The starting design is a nanobody that sits against a helix and the following loop of its target, a bacterial DUF1902 domain-containing protein.

Target sequence: MPNKVEFHIEALWDEQAHVWVATSEDVPGLATEADTQEALMEKLNMMVPELLVLNGVRIGKKTQIEVLSKRKALLPIAP

Starting design: EVQLLESGGGLVQPGGSLRLSCAASGRTSGFLYMAWFRQAPGKERELVSEIDLVGRTEYADSVKGRFTISRDNSKNTLYLQMNSLKPEDTAVYYCNAEQFYDFEFVDYWGQGTLVTVSS

Residues are numbered sequentially along each chain, not by an antibody scheme. All structures and effects described here come from computation, with no experimental measurement.

In CDR1, the binder's Leu32 lies against target Pro49, Glu50, Val53 and Ile59, while Tyr33 hydrogen-bonds to the loop's backbone. CDR2 covers target Val53 and Leu54. In CDR3, Phe100 and Phe103 flank target Asn45, and Phe105 rests on the loop. The binder's Glu50 and Glu98 form salt bridges with target Arg58, and its Asp107 pairs with target Lys61.

Would you expect the mutations L53I, V54W and F105L together to help this binder engage the target?

Prediction: Yes, they should help. In CDR2, Val54 touches only target Leu54, whereas Trp54 spreads across Glu50, Val53 and Leu54 and hydrogen-bonds to the Glu50 backbone. The binder's Ile53 keeps target Glu50 but gives up Val53 and Leu54, and Leu105 keeps Ile59 and Gly60 but loses Lys61. The broad indole may drive the gain, though this trial cannot separate the mutations. All three carry forward in the best design so far.

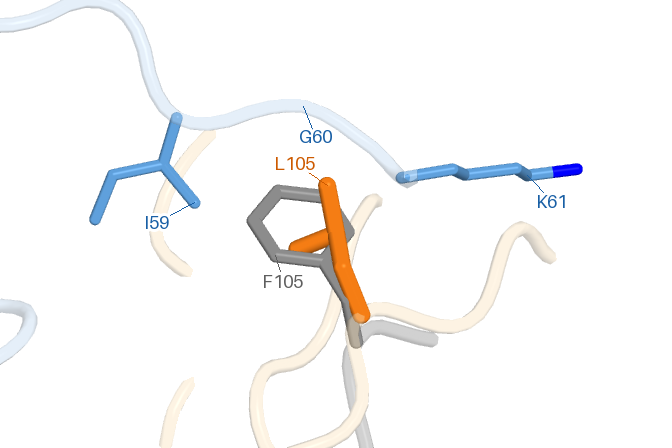
F105L beside target Ile59, Gly60 and Lys61, with the old side chain gray, the new one orange and target residues blue. Dashes in these pictures mark polar contacts in a single prediction; a bond that most other predictions lack is treated as absent in the text.

How would you characterise the effect of L32V with Y33D on binding?

Prediction: Strongly unfavourable; binding suffers. In the best design so far, Leu32 touches target Pro49 and Ile59, while Tyr33 leans on Arg58 and bonds to the Ile59 backbone. The variant cannot be placed reliably. Both replacements are shorter and may fail to reach these partners.

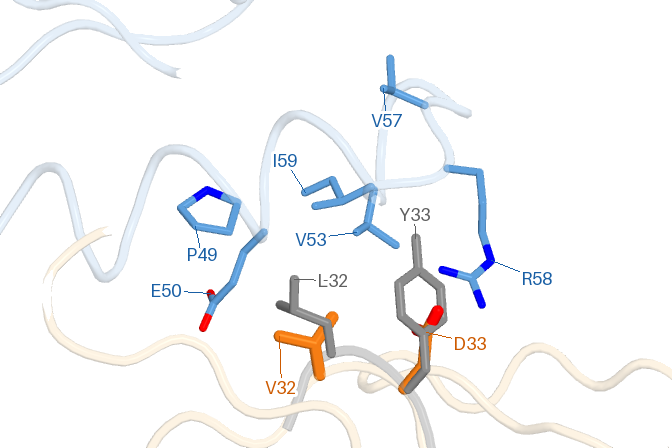
L32V and Y33D laid onto the earlier pose, near target Pro49, Arg58 and Ile59.

Do L32W and D52V turn this into a better or a worse binder?

Prediction: A much worse binder. Leu32 sits against target Pro49 and Ile59, and Asp52 in CDR2 against Val53, but the variant finds no convincing orientation. Tryptophan may crowd position 32, or valine may disturb CDR2 despite having a nonpolar partner.

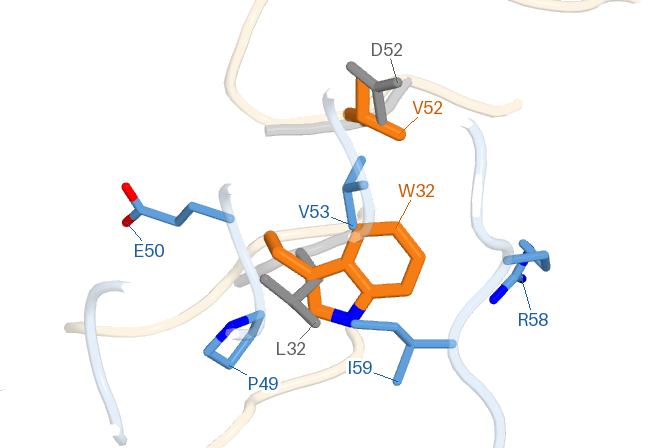
L32W and D52V laid onto the earlier pose, near target Pro49, Val53 and Ile59.

True or false: L32E, D52M and W54Y together weaken binding?

Prediction: True, it becomes far weaker, and no dependable complex emerges. Glu32 would bring a charge to the nonpolar target Pro49 and Ile59. Met52 lengthens the side chain facing Val53, and Tyr54 may not reproduce the indole's fit on the helix. Any of these could be responsible.

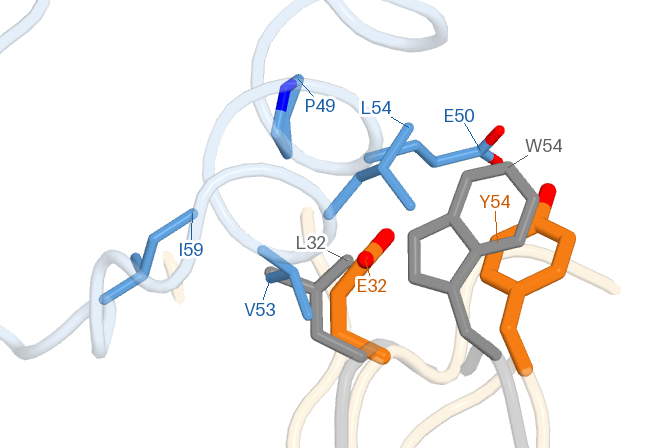
L32E and W54Y laid onto the earlier pose, near target Pro49, Glu50 and Leu54.

Would you expect Y33A with W54V to help engagement?

Prediction: No, they should hinder it severely. The mutations remove two rings that each hydrogen-bond to the target's backbone, at Ile59 and Glu50 respectively, and the binder's placement becomes uncertain. Since the starting design docks with Val54, suspicion falls more on losing Tyr33.

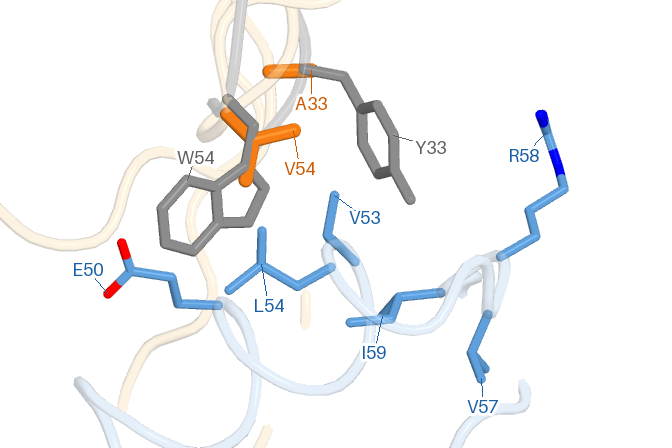
W54V and Y33A with target Glu50, Val53, Leu54, Arg58 and Ile59.

What effect does D107S have on binding?

Prediction: Neutral; binding is essentially unaltered. Asp107 in CDR3 forms a salt bridge with target Lys61, while serine holds on to nothing. Ion pairs exposed to water often contribute little, which may be the case here. Asp107 stays.

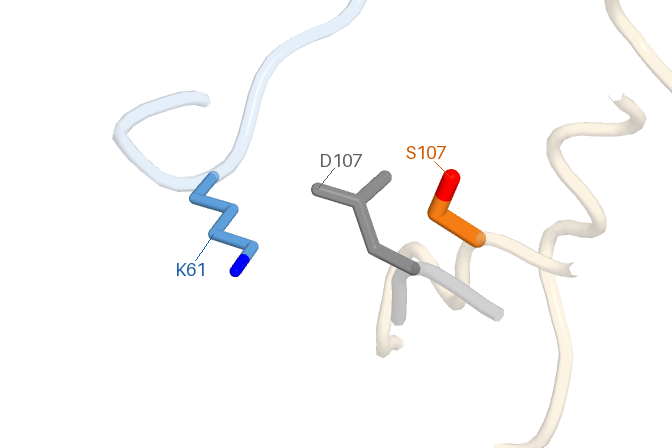
D107S beside target Lys61.

Does L32I make a better or a worse binder?

Prediction: A better binder. Leu32 touches target Pro49 and Ile59. Ile32 touches only Pro49, but the neighbouring Tyr33 now also nestles against Ile59, while the binder's Glu98 loses its salt bridge to Arg58. Moving the branch point preserves size and hydrophobicity and may let the tyrosine settle, although the contacts alone do not clearly explain the gain. L32I joins the best design so far.

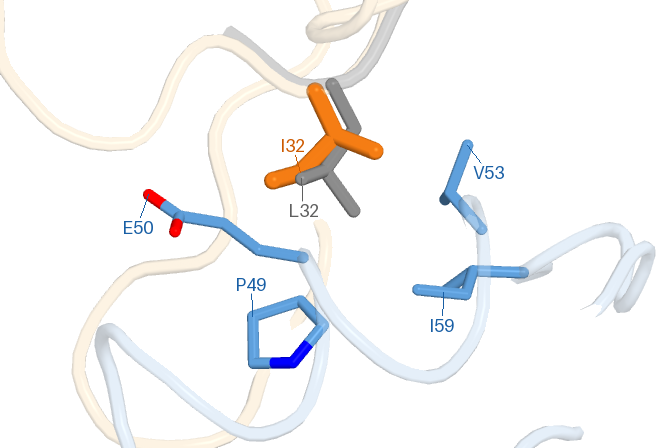
L32I among target Pro49, Glu50, Val53 and Ile59.

True or false: E58I makes the binder weaker?

Prediction: False; its binding barely shifts. Neither the binder's Glu58 in CDR2 nor the isoleucine replacing it makes lasting contact with the target, so the extra hydrophobic surface presumably has nothing to cover. Glu58 is retained.

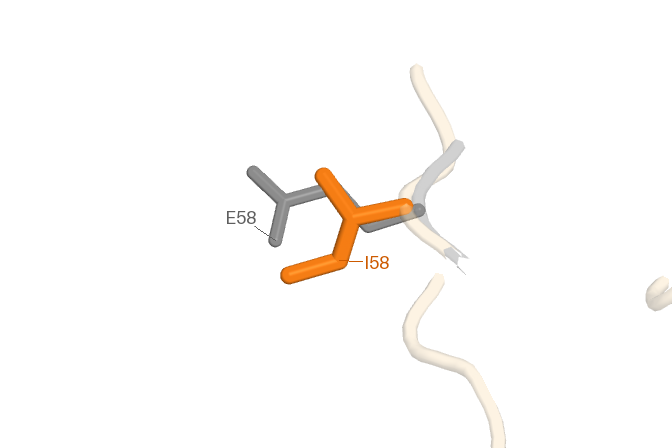
E58I, with no target residue close enough to draw.

Would you expect R56Q to help the binder engage the target?

Prediction: No, it should hinder engagement. Arg56 in CDR2 hydrogen-bonds to the backbone of target Val53 and Leu54 and lies along Leu54. Gln56 sustains none of this, and the binder's Ile53 also loses a contact with Val53. Arginine's length and positive charge probably suit the carbonyls near the end of the helix.

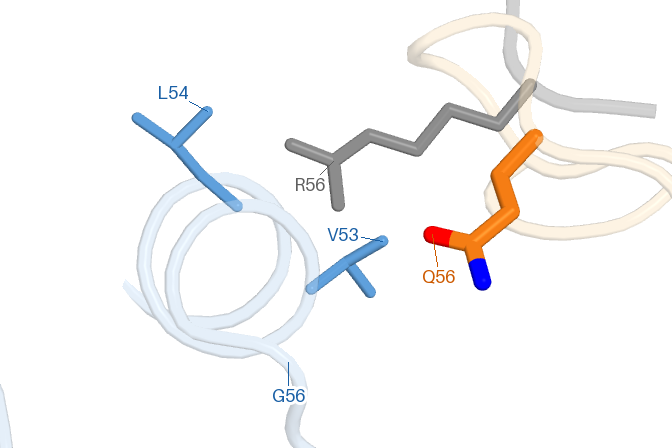
R56Q near target Val53, Leu54 and Gly56.

How would you characterise the effect of I32V with F100A?

Prediction: Strongly unfavourable, with no trustworthy binding arrangement. Ile32 meets target Pro49, and Phe100 in CDR3 spans Asn45, Pro49 and Ile65. Trimming both probably leaves the area around Pro49 underfilled. The ring is the larger loss of material, but neither mutation is tested alone.

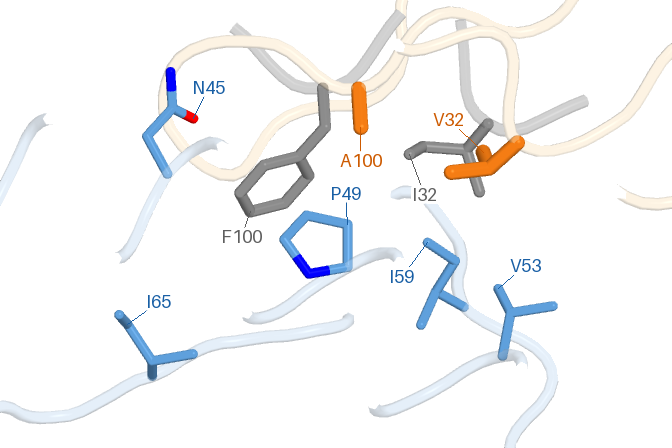
I32V and F100A with target Asn45, Pro49, Ile59 and Ile65.

Is the binder better or worse with Y33F?

Prediction: Much worse. Tyr33 rests against target Arg58 and Ile59 and hydrogen-bonds to the Ile59 backbone. Phenylalanine keeps the ring and lacks only the hydroxyl, yet the binder no longer docks convincingly. This single mutation suggests that the hydroxyl anchors CDR1, consistent with the earlier losses involving aspartate and alanine here.

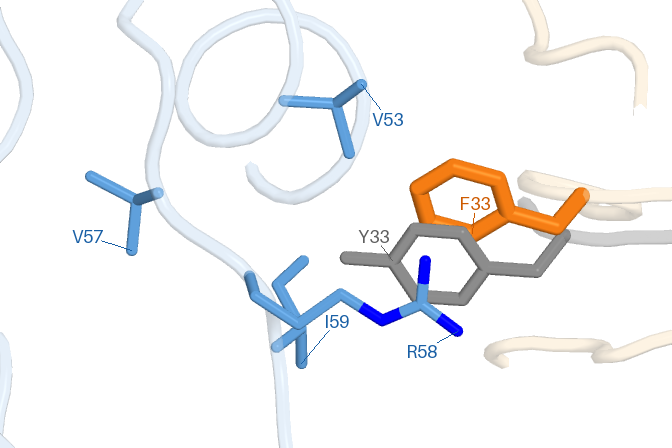
Y33F beside target Val57, Arg58 and Ile59.

True or false: W54V, F100L and D102P together weaken binding?

Prediction: True, it becomes far weaker. The rings of Trp54, over target Glu50, Val53 and Leu54, and Phe100, over Asn45, Pro49 and Ile65, both disappear. Asp102 bonds to target Asn45 through its backbone, and proline lacks an amide hydrogen and could bend CDR3. With no reliable structure for the variant, the blame cannot be divided.

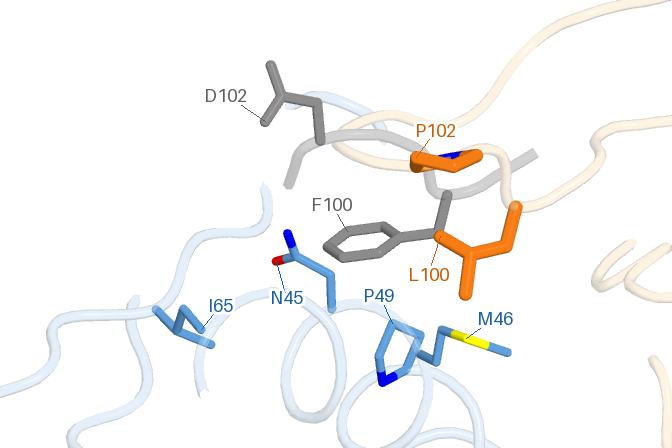
F100L and D102P near target Asn45, Pro49 and Ile65.

Should R56D help the binder engage the target?

Prediction: No, it should hinder engagement greatly, leaving the binder without a well-defined position. Where Arg56 donates hydrogen bonds to the backbone of target Val53 and Leu54, aspartate offers a short, negative side chain. Repulsion from the carbonyl oxygens could explain why it fares worse than neutral glutamine.

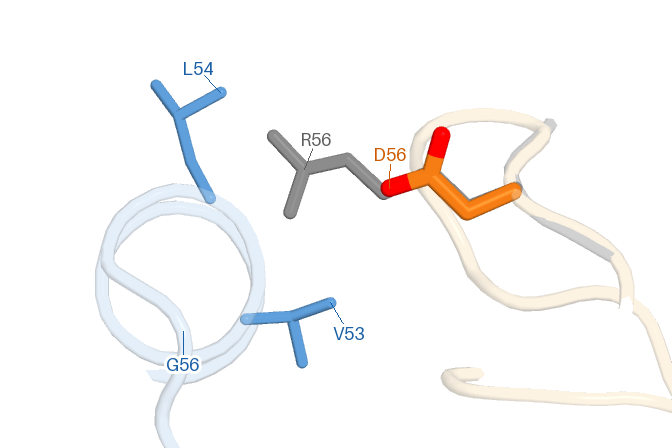
R56D laid onto the earlier pose, near target Val53, Leu54 and Gly56.

What does D102E do to binding?

Prediction: The effect is neutral. Asp102 and Glu102 make the same hydrogen bond to target Asn45. That bond uses the binder's backbone, so a slightly longer acid probably makes little difference. Asp102 remains.

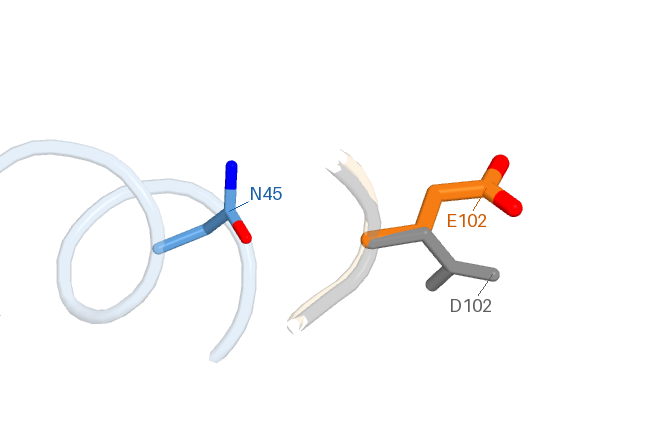
D102E beside target Asn45.

Does F103G give a better or a worse binder?

Prediction: A far worse binder. Phe103 in CDR3 covers target Met41, Leu44, Asn45 and Ile65, and its backbone bonds to Asn45. With glycine, no credible complex forms. Losing the ring probably uncovers this largely hydrophobic patch, and the added flexibility may loosen the loop.

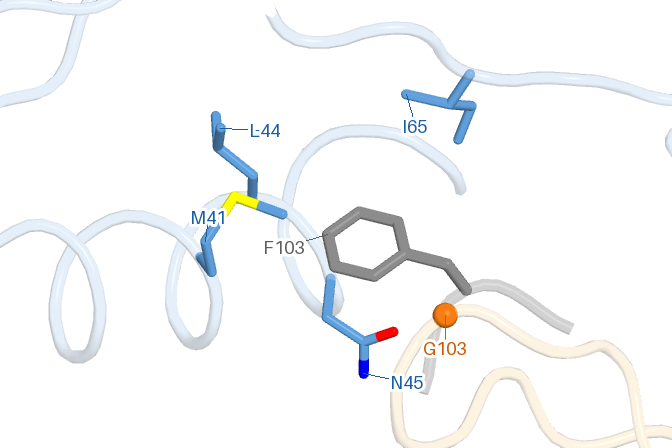
F103G laid onto the earlier pose, near target Met41, Leu44, Asn45 and Ile65.

True or false: Y33W with F100Y makes the binder weaker?

Prediction: True, much weaker, and its orientation is left in doubt. Trp33 lacks the hydroxyl that appears to hold the target's Ile59 backbone, while Tyr100 adds one to a ring facing Asn45, Pro49 and Ile65. Given Y33F, the first change could suffice, so Tyr100 cannot be judged separately.

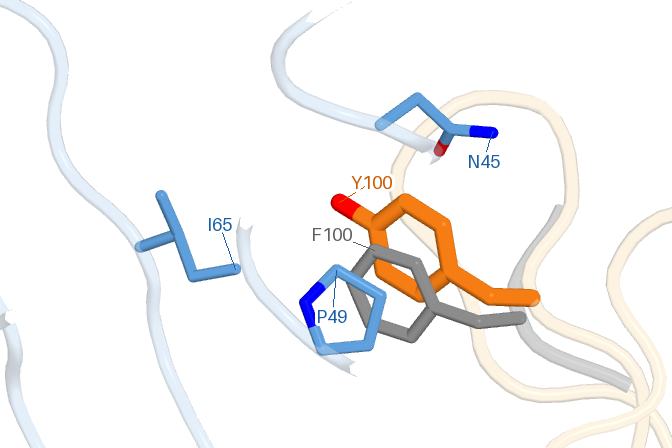
F100Y laid onto the earlier pose, near target Asn45, Pro49 and Ile65.

Would you expect G30L with F100W to help engagement?

Prediction: Yes, they should help. Gly30 in CDR1 has no lasting partner, but Leu30 reaches target Met46. Trp100 keeps the phenylalanine's contacts with Asn45, Pro49 and Ile65, extends to Ile59, and hydrogen-bonds to both the backbone and the side chain of Asn45. The binder's Glu98 also regains its salt bridge with target Arg58. Both mutations add nonpolar contact and either may supply the gain, so both are kept.

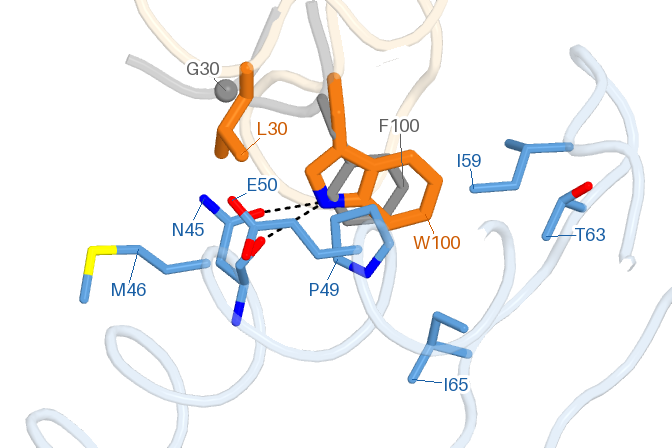
F100W and G30L among target Asn45, Met46, Pro49, Ile59 and Ile65.

This variant is the best design overall, carrying G30L, L32I, L53I, V54W, F100W and F105L. It is predicted to bind far better than the starting design, with moderate confidence in the modelled interface.

Final design: EVQLLESGGGLVQPGGSLRLSCAASGRTSLFIYMAWFRQAPGKERELVSEIDIWGRTEYADSVKGRFTISRDNSKNTLYLQMNSLKPEDTAVYYCNAEQWYDFELVDYWGQGTLVTVSS

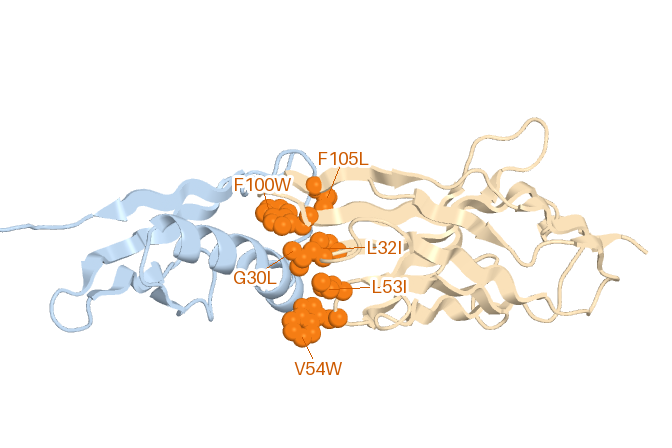
The whole final complex, with the target pale blue, the binder pale orange and side chains that differ from the start as orange spheres.

So what does this target want from a binder? The predictions favor nonpolar coverage of its helix, anchored by hydrogen bonds to its backbone. Single mutations give the clearest evidence: the binder needs tyrosine at 33 for target Ile59, a long positive donor such as arginine at 56 for Val53 and Leu54, and a large hydrophobic side chain such as phenylalanine at 103 for Met41, Leu44 and Ile65. At 32, isoleucine is preferred to leucine against Pro49.

Tryptophans at 54 and 100, which combine broad contact with hydrogen bonding, and leucine at 30 are also favored, though only as parts of combined changes. The binder's Glu50 and Glu98 complement target Arg58 but are never varied. Positions 58, 102 and 107 tolerate the single substitutions tried.

The predictions argue against removing the hydroxyl at 33, neutralising or reversing the charge at 56, or stripping the ring from 103. Less conclusively, they discourage smaller, bulkier or charged residues at 32, smaller side chains at 100, and proline at 102.